# Tuning an antibody Fv against SWC7

The target is SWR1-complex protein 7 (SWC7) from Kluyveromyces lactis.

Target sequence: MSTQNDSIALLLLQITLYHQQELAHADSSLSLDELLVEPIVDNTVVEKFTSHSMVQIYAPELAPLNIRSIKGLISDLFTNTNIQEPKNLITLANHYYSERLNYLQEEKIPELIQQMKDEYRKLAE

Starting Fv, numbered sequentially per chain (H: heavy, L: light; target residues carry no prefix): VH: EVQLVESGGGLVQPGGSLRLSCAASGFTFSSYNMNWVRQAPGKGLEWVSYISSDSDYIYYADSVKGRFTISRDNAKNSLSLQMNSLRDEDTAVYYCARESTSVTGWLHEYYGMDVWGQGTTVTVSS VL: DIQMTQSPSSVSASVGDRVTITCRASQGIRSWLAWYQQKPGKAPKFLIYKASSLQSGVPSRFSGSGSGTDFTLTISSLQPEDFATYYCQQAYRWPYTFGGGTKVEIK

Co-folded model of the target and the binder:
Amino acid sequence: MSTQNDSIALLLLQITLYHQQELAHADSSLSLDELLVEPIVDNTVVEKFTSHSMVQIYAPELAPLNIRSIKGLISDLFTNTNIQEPKNLITLANHYYSERLNYLQEEKIPELIQQMKDEYRKLAE
Amino acid sequence: EVQLVESGGGLVQPGGSLRLSCAASGFTFSSYNMNWVRQAPGKGLEWVSYISSDSDYIYYADSVKGRFTISRDNAKNSLSLQMNSLRDEDTAVYYCARESTSVTGWLHEYYGMDVWGQGTTVTVSS
Amino acid sequence: DIQMTQSPSSVSASVGDRVTITCRASQGIRSWLAWYQQKPGKAPKFLIYKASSLQSGVPSRFSGSGSGTDFTLTISSLQPEDFATYYCQQAYRWPYTFGGGTKVEIK
């Protein structure tokens, strides 16, 4: 899938993860270790994600999604992301961060360098 | 220099209201979580309220829940505490304090309050 | 709520003395403990975070130790400017709670 999807996935995971920390910090009956595996997704997560500028600009089709659909996206990240580590919000976030770094190093930066070389070559003509 | 300056304290009758303000300067206010902490005359410190940098997480001490409302305006670099239904036991110096945090991996760590204002005095007396 | 019990409530000491202040949490807080110094009429000053890490600008004669429930602040050689009240505070869960304070006085 495109690198925009990796960045959007990482955003959703970061918002969801921070929310779990705040919930566990505020409520002694909640275990952060458990929430990292089975996160609580409520309207705070939904609003922070759908109103975020990255979503508005790069994935506007996600902006009108409701809580059921956002829960579905998070469930899909747990189900469909292929990693060797035990799956939780942290290991999933590490995965999408690494995928974004690899894209920048292997594809985007070389592409931009080649575009600059082509432009200089045209000017020399 | 990093600075927090409280204002809005004063003398008020029980059942009255006051609004405290805290002006922040010298740092990116919108990046920091904020607290109100109070200290009654001759007593120790009591945490009052917390608000996250984006206002999405707000917590209150049980003693003030339903009576006090914390808010912030990141465009104006200001923190506020609306205090309603004031009681004699609310008499204190009120400090605005900046949260110190760090991120390790993807997890936030809360260190305490690294910058404090000078305080503003609220006196509730009949 | 997590109760923080400080002891002693006061200590009389001379310049050059080693001063030890203890703080005990009613339940485990890992290392999420801060220490503050407060002089009369002034706001608290942040001294130590994460139980043992010294805030920038704090003299090296201050040190903190402990984890779990039992914590200690030590001033290795008391100076005239160290006469103040000291508070511990847990940053582990809401609501944040402070110890009752320890007043360090001139003997």

Nothing here is measured in a lab: every structure and every effect on binding is a computed prediction.

## Mutant 1

H:Tyr59Arg, H:His108Leu and H:Tyr110Leu replace rings lying against Ala26, Tyr18 and His25, respectively. H:Tyr110 also hydrogen-bonds to Glu22. Predicted affinity is severely compromised, so the starting design remains the current lead.

The replacements keep their packing partners, but the bond from H:110 to Glu22 disappears, as does the H:Asp56 salt bridge to Lys48. These losses may matter, though no single mutation can be blamed.

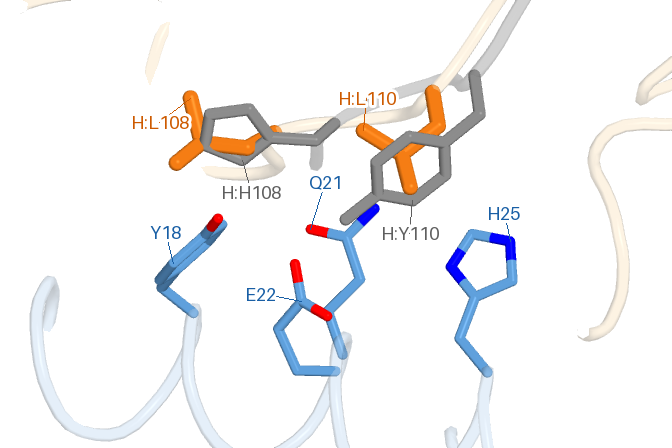
H:His108Leu and H:Tyr110Leu with Tyr18, Gln21, Glu22 and His25, showing old side chains in gray, new ones in orange and target residues in blue. Throughout, dashed lines are the polar contacts of just the one model drawn; a bond that most other predictions lack is treated as absent in the text.

## Mutant 2

H:Tyr57Lys, H:Tyr110Lys and L:Trp94Tyr come together. H:Tyr57, in CDR-H2, covers helical Tyr18, His19 and Glu22 and hydrogen-bonds to His19. H:Tyr110 meets Glu22 and His25, while L:Trp94 rests on His25 and Ala26. The modelled outcome for target engagement is a large loss.

No reliable pose emerges, so new contacts cannot be read. Flexible lysines are plausibly poor substitutes for broad rings.

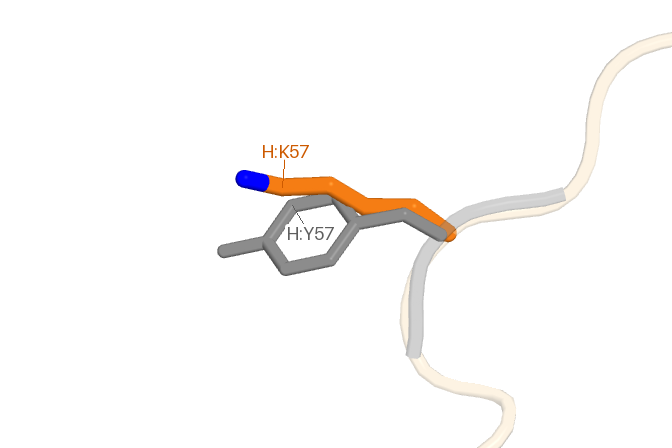
H:Tyr57Lys, with the old binder overlaid on the new pose and no target residue close enough to draw.

## Mutant 3

H:Tyr57Trp enlarges the ring bonded to His19, while L:Trp94Tyr shrinks the one over His25 and Ala26. Predicted binding stays about level, and neither is kept.

H:Trp57 lies against His19, Glu22 and Leu23 without the hydrogen bond. L:Tyr94 adds bonds to Glu22 and, backbone to backbone, His25. Gains and losses may cancel, or both swaps may be neutral.

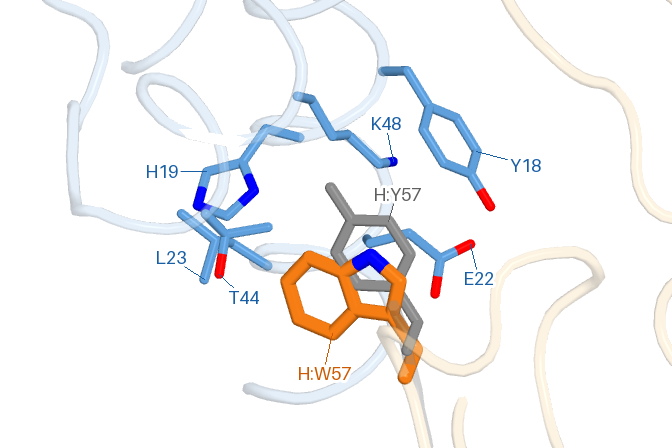
H:Tyr57Trp with Tyr18, His19, Glu22, Leu23, Thr44 and Lys48.

## Mutant 4

This mutant tries H:His108Gln, L:Tyr92Asn and L:Trp94Tyr. H:His108 touches Tyr18 and makes a backbone hydrogen bond to Gln21. In CDR-L3, L:Tyr92 grazes His25 and L:Trp94 covers His25 and Ala26. Binding rises, per the model, and this becomes the current lead.

H:Gln108 keeps the backbone bond. L:Asn92, L:Tyr94 and the unchanged L:Tyr96 now hydrogen-bond to His25, and L:Tyr94 also reaches Glu22. This richer polar network probably helps, although the mutations share the credit.

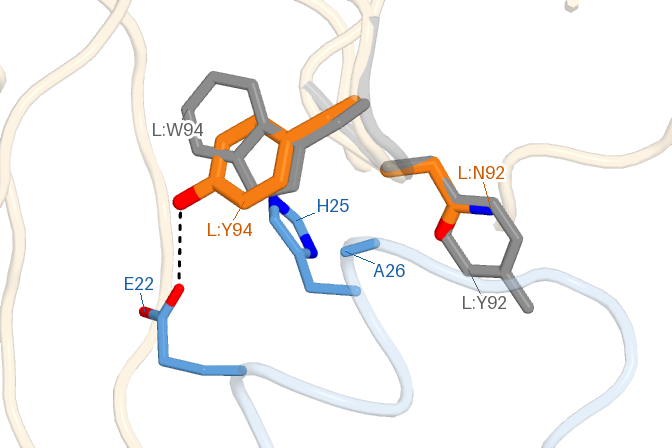
L:Trp94Tyr and L:Tyr92Asn with Glu22, His25 and Ala26.

## Mutant 5

One change is made, H:Tyr57Leu, to the ring now spanning Tyr18, His19, Glu22 and Thr44. The predicted outcome for binding is a steep decline.

Leucine reaches only Glu22 and cannot hydrogen-bond to His19. Since tryptophan also lacks that bond and is tolerated in mutant 3, the likelier problem is lost aromatic surface.

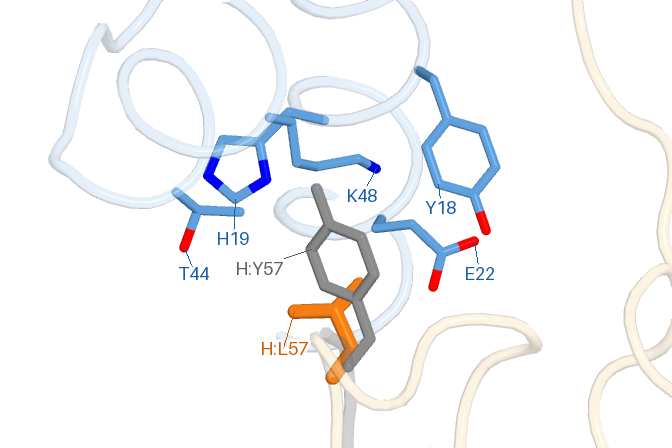
H:Tyr57Leu with Tyr18, His19, Glu22, Thr44 and Lys48.

## Mutant 6

H:Tyr59Val shortens a CDR-H2 side chain resting on Ala26. Predicted affinity is essentially unaltered, and the current lead stands.

Valine hardly reaches Ala26, and Glu22 trades its bond with L:Tyr94 for one with H:Tyr50. The ring at H:59 appears dispensable in this background.

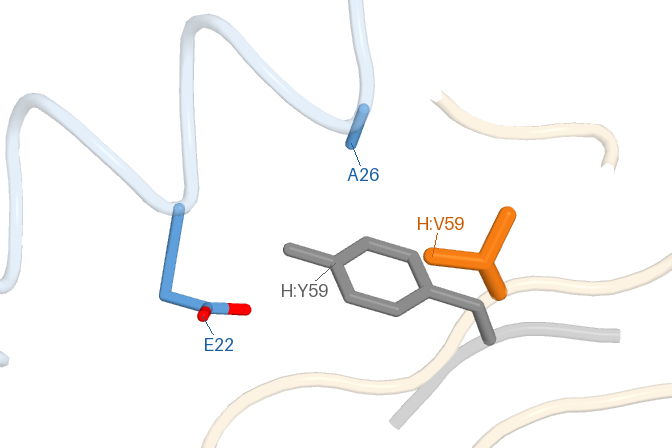
H:Tyr59Val with Glu22 and Ala26.

## Mutant 7

H:Ser52Asn alters a residue skimming Tyr18, and H:Tyr110Trp replaces the CDR-H3 ring that bonds to Glu22 and leans on His25. The computed outcome for engagement is an improvement, and both mutations carry forward.

H:Trp110 spreads across Gln21, Glu22 and His25, while H:Tyr50 picks up a bond to Glu22. H:Asn52 only brushes the target, so the larger ring seems the likelier contributor.

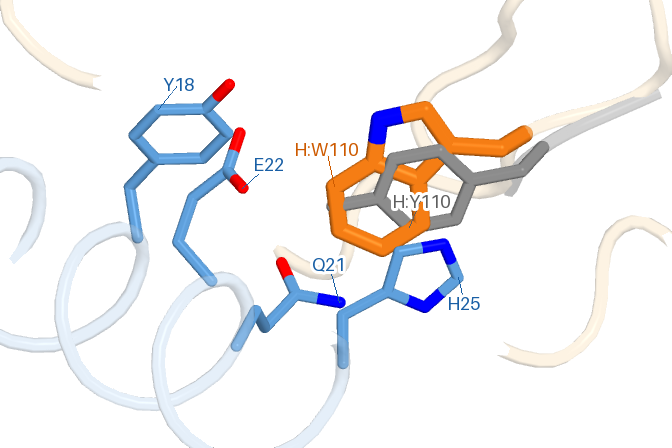
H:Tyr110Trp with Tyr18, Gln21, Glu22 and His25.

## Mutant 8

The mutations are H:Tyr50Ile, H:Asn52Val, H:Asp56Trp and H:Trp106Ser. H:Tyr50 bonds to Glu22, H:Asn52 grazes Tyr18 and Glu22, and H:Asp56 pairs with Lys48. H:Trp106 nestles among Leu10, Gln14, Ala93 and Tyr97, bonding to Asn94. Given all four, expected binding stays roughly level, and none is kept.

H:Ser106 retains only the Asn94 bond, H:Ile50 loses contact, and H:Val52 remains marginal. H:Trp56 lies against Glu47 and Lys48, which might compensate, but the contacts do not really explain why losing so much costs so little.

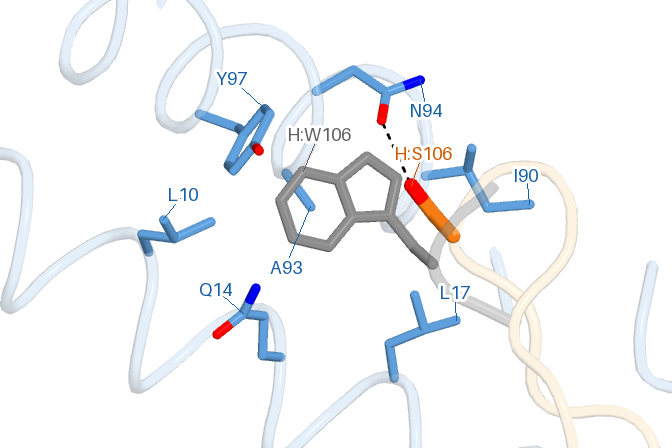
H:Trp106Ser with Leu10, Gln14, Leu17, Ile90, Ala93, Asn94 and Tyr97.

## Mutant 9

This mutant tries H:Asn52Phe, H:Asp54Trp, H:Tyr59Lys, L:Ala91Tyr and L:Asn92Leu. Beforehand, H:Asp54 pairs with Lys48, H:Tyr59 touches Ala26 and L:Asn92 bonds to His25, while the other two make glancing contact. Binding drops sharply, per the model.

H:Phe52 meets Glu22 and H:Trp54 meets Glu47 and Lys48, while the other replacements keep their contacts. Lys48 loses its salt bridges to H:54 and H:56. Stripping its charged partners may hurt, but five simultaneous mutations leave the cause open.

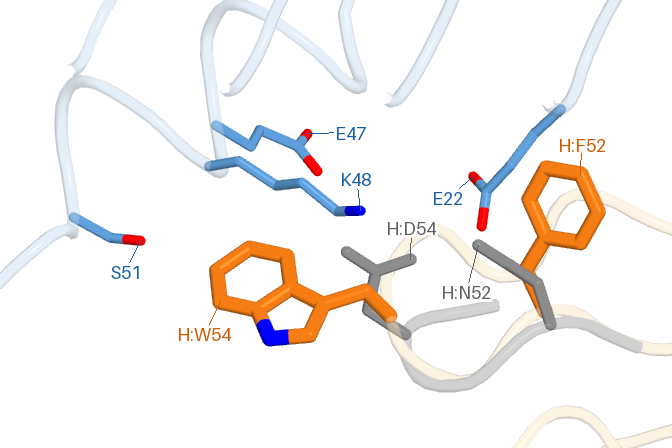
H:Asp54Trp and H:Asn52Phe with Glu22, Glu47, Lys48 and Ser51, the old binder overlaid on the new pose.

## Mutant 10

Two changes are made: H:Asn52Ser reverts a residue skimming Tyr18 and Glu22, and H:Glu99Asp shortens one with no lasting target contact. The predicted outcome is no real change, so the current lead stays.

H:Ser52 grazes Tyr18, H:Asp99 stays off the target, and the H:Tyr50 bond to Glu22 goes. Tolerance of this reversion supports H:Trp110 as the main contributor in mutant 7.

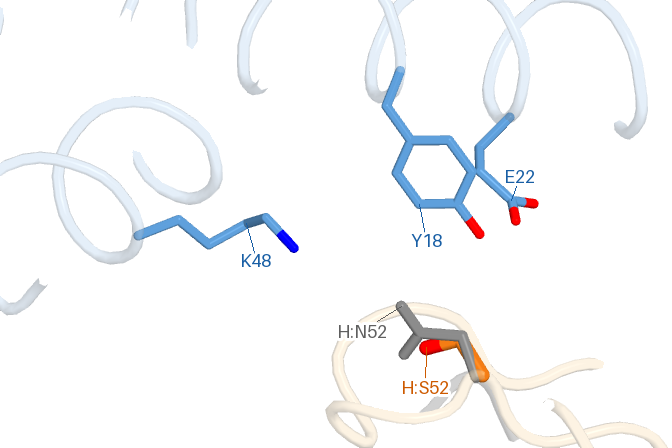
H:Asn52Ser with Tyr18, Glu22 and Lys48.

## Mutant 11

H:Arg98Lys and H:Glu99Asp alter residues without stable target contacts, while L:Tyr96Trp replaces a ring that both presses on and hydrogen-bonds to His25. Predicted affinity is compromised.

The heavy-chain pair remains out of contact, and L:Trp96 scarcely reaches His25. Losing tyrosine's hydroxyl and fit is the likely cost, though an indirect effect of H:Arg98Lys remains possible.

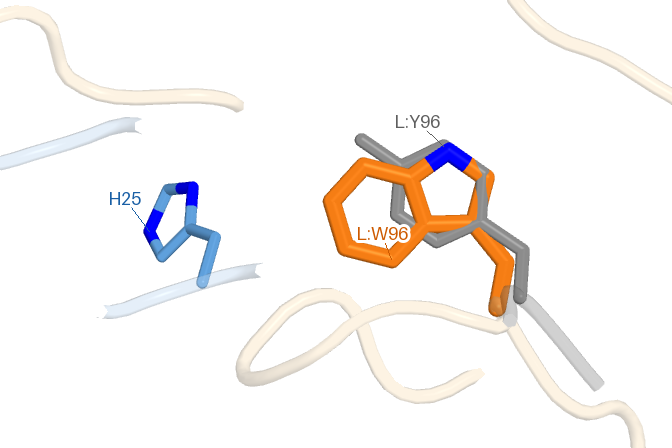
L:Tyr96Trp with His25.

## Mutant 12

H:Ser31Asp, H:Ser53Thr and H:Glu99Asp affect residues with no persistent target contact. They come with L:Ala91Ser, at a position grazing His25, and L:Asn92His, at one making a backbone bond to it. The modelled outcome for engagement is a slight improvement, and all five enter the current lead.

L:Ser91 adds a backbone hydrogen bond to His25, and L:His92 preserves the existing one. Elsewhere, H:Tyr59 replaces H:Tyr50 in bonding to Glu22, and H:Trp106 gains a backbone bond to Gln21. These bonds may explain the small gain, but no mutation is isolated.

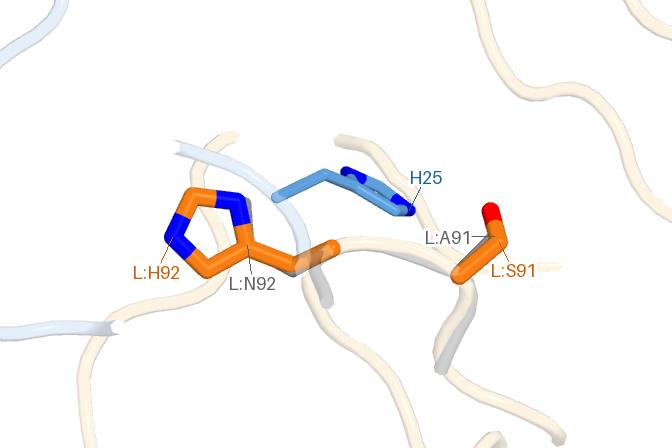
L:Asn92His and L:Ala91Ser with His25.

## Mutant 13

H:Thr53Ser reverts a CDR-H2 residue that has no regular target partner. Predicted binding stays level, and the current lead keeps threonine.

Serine finds no partner either, suggesting that this position contributes little to mutant 12.

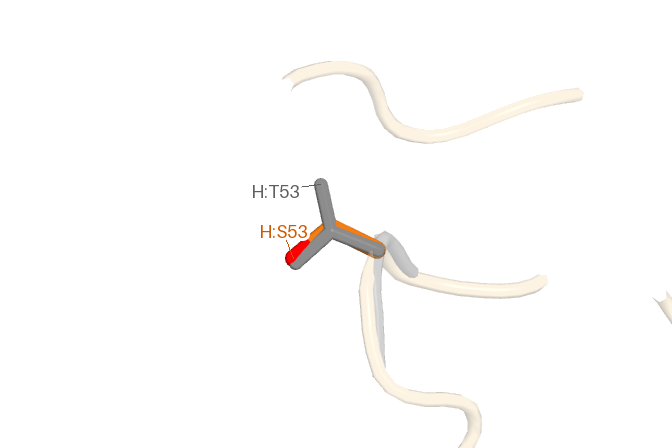
H:Thr53Ser, with no target residue near enough to draw.

## Mutant 14

This mutant tries H:Tyr57His and H:Tyr59Lys. H:Tyr57 spans Tyr18, His19, Glu22 and Thr44, while H:Tyr59 touches Ala26 and bonds to Glu22. Binding drops steeply, per the model.

H:His57 keeps the His19 bond but loses Thr44. H:Lys59 still touches Ala26, but neither it nor L:Tyr94 bonds to Glu22. The smaller ring, the added positive charge or both could be responsible.

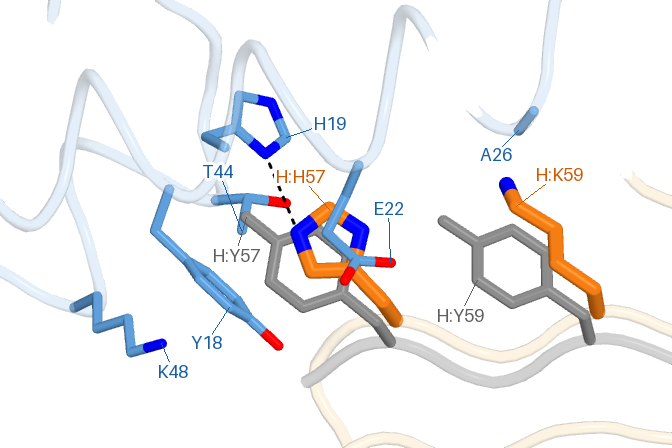
H:Tyr57His and H:Tyr59Lys with Tyr18, His19, Glu22, Ala26, Thr44 and Lys48.

## The resulting design and what SWC7 wants

Mutant 12 is the best overall, with predicted binding far better than the starting design's.

Final sequence: VH: EVQLVESGGGLVQPGGSLRLSCAASGFTFSDYNMNWVRQAPGKGLEWVSYINTDSDYIYYADSVKGRFTISRDNAKNSLSLQMNSLRDEDTAVYYCARDSTSVTGWLQEWYGMDVWGQGTTVTVSS VL: DIQMTQSPSSVSASVGDRVTITCRASQGIRSWLAWYQQKPGKAPKFLIYKASSLQSGVPSRFSGSGSGTDFTLTISSLQPEDFATYYCQQSHRYPYTFGGGTKVEIK

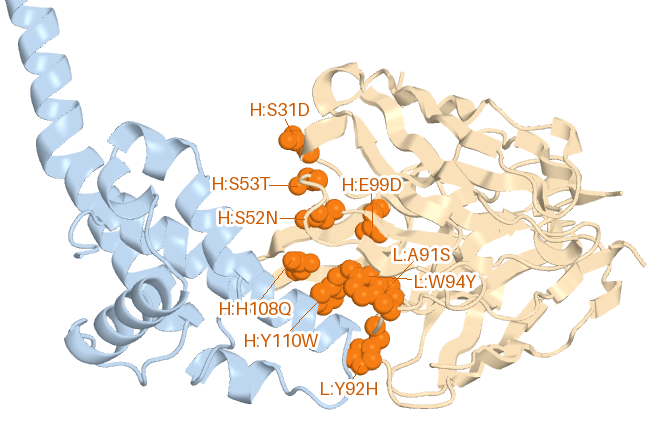
The whole final complex, with SWC7 in pale blue, the binder in pale orange and side chains that differ from the start as orange spheres.

The predictions favor large aromatics along the target helix from Tyr18 to Ala26: tyrosine at H:57, where tryptophan also seems tolerated, and tryptophan at H:110. They also favor surrounding His25 with CDR-L3 hydrogen bonds, through backbone contacts at L:91, L:92 and L:94, with tyrosines at L:94 and L:96.

Acidic H:Asp54 and H:Asp56 pair with Lys48, and keeping at least one looks prudent. H:Trp106 has broad contacts, yet serine is tolerated there in one combination. H:52 and H:53 accept small swaps.

The clearest thing to avoid is leucine at H:57. With less certainty, because they appear only in combinations, the predictions also disfavor lysine or histidine at H:57, positive charge at H:59, leucine or lysine at H:110, and tryptophan at L:96.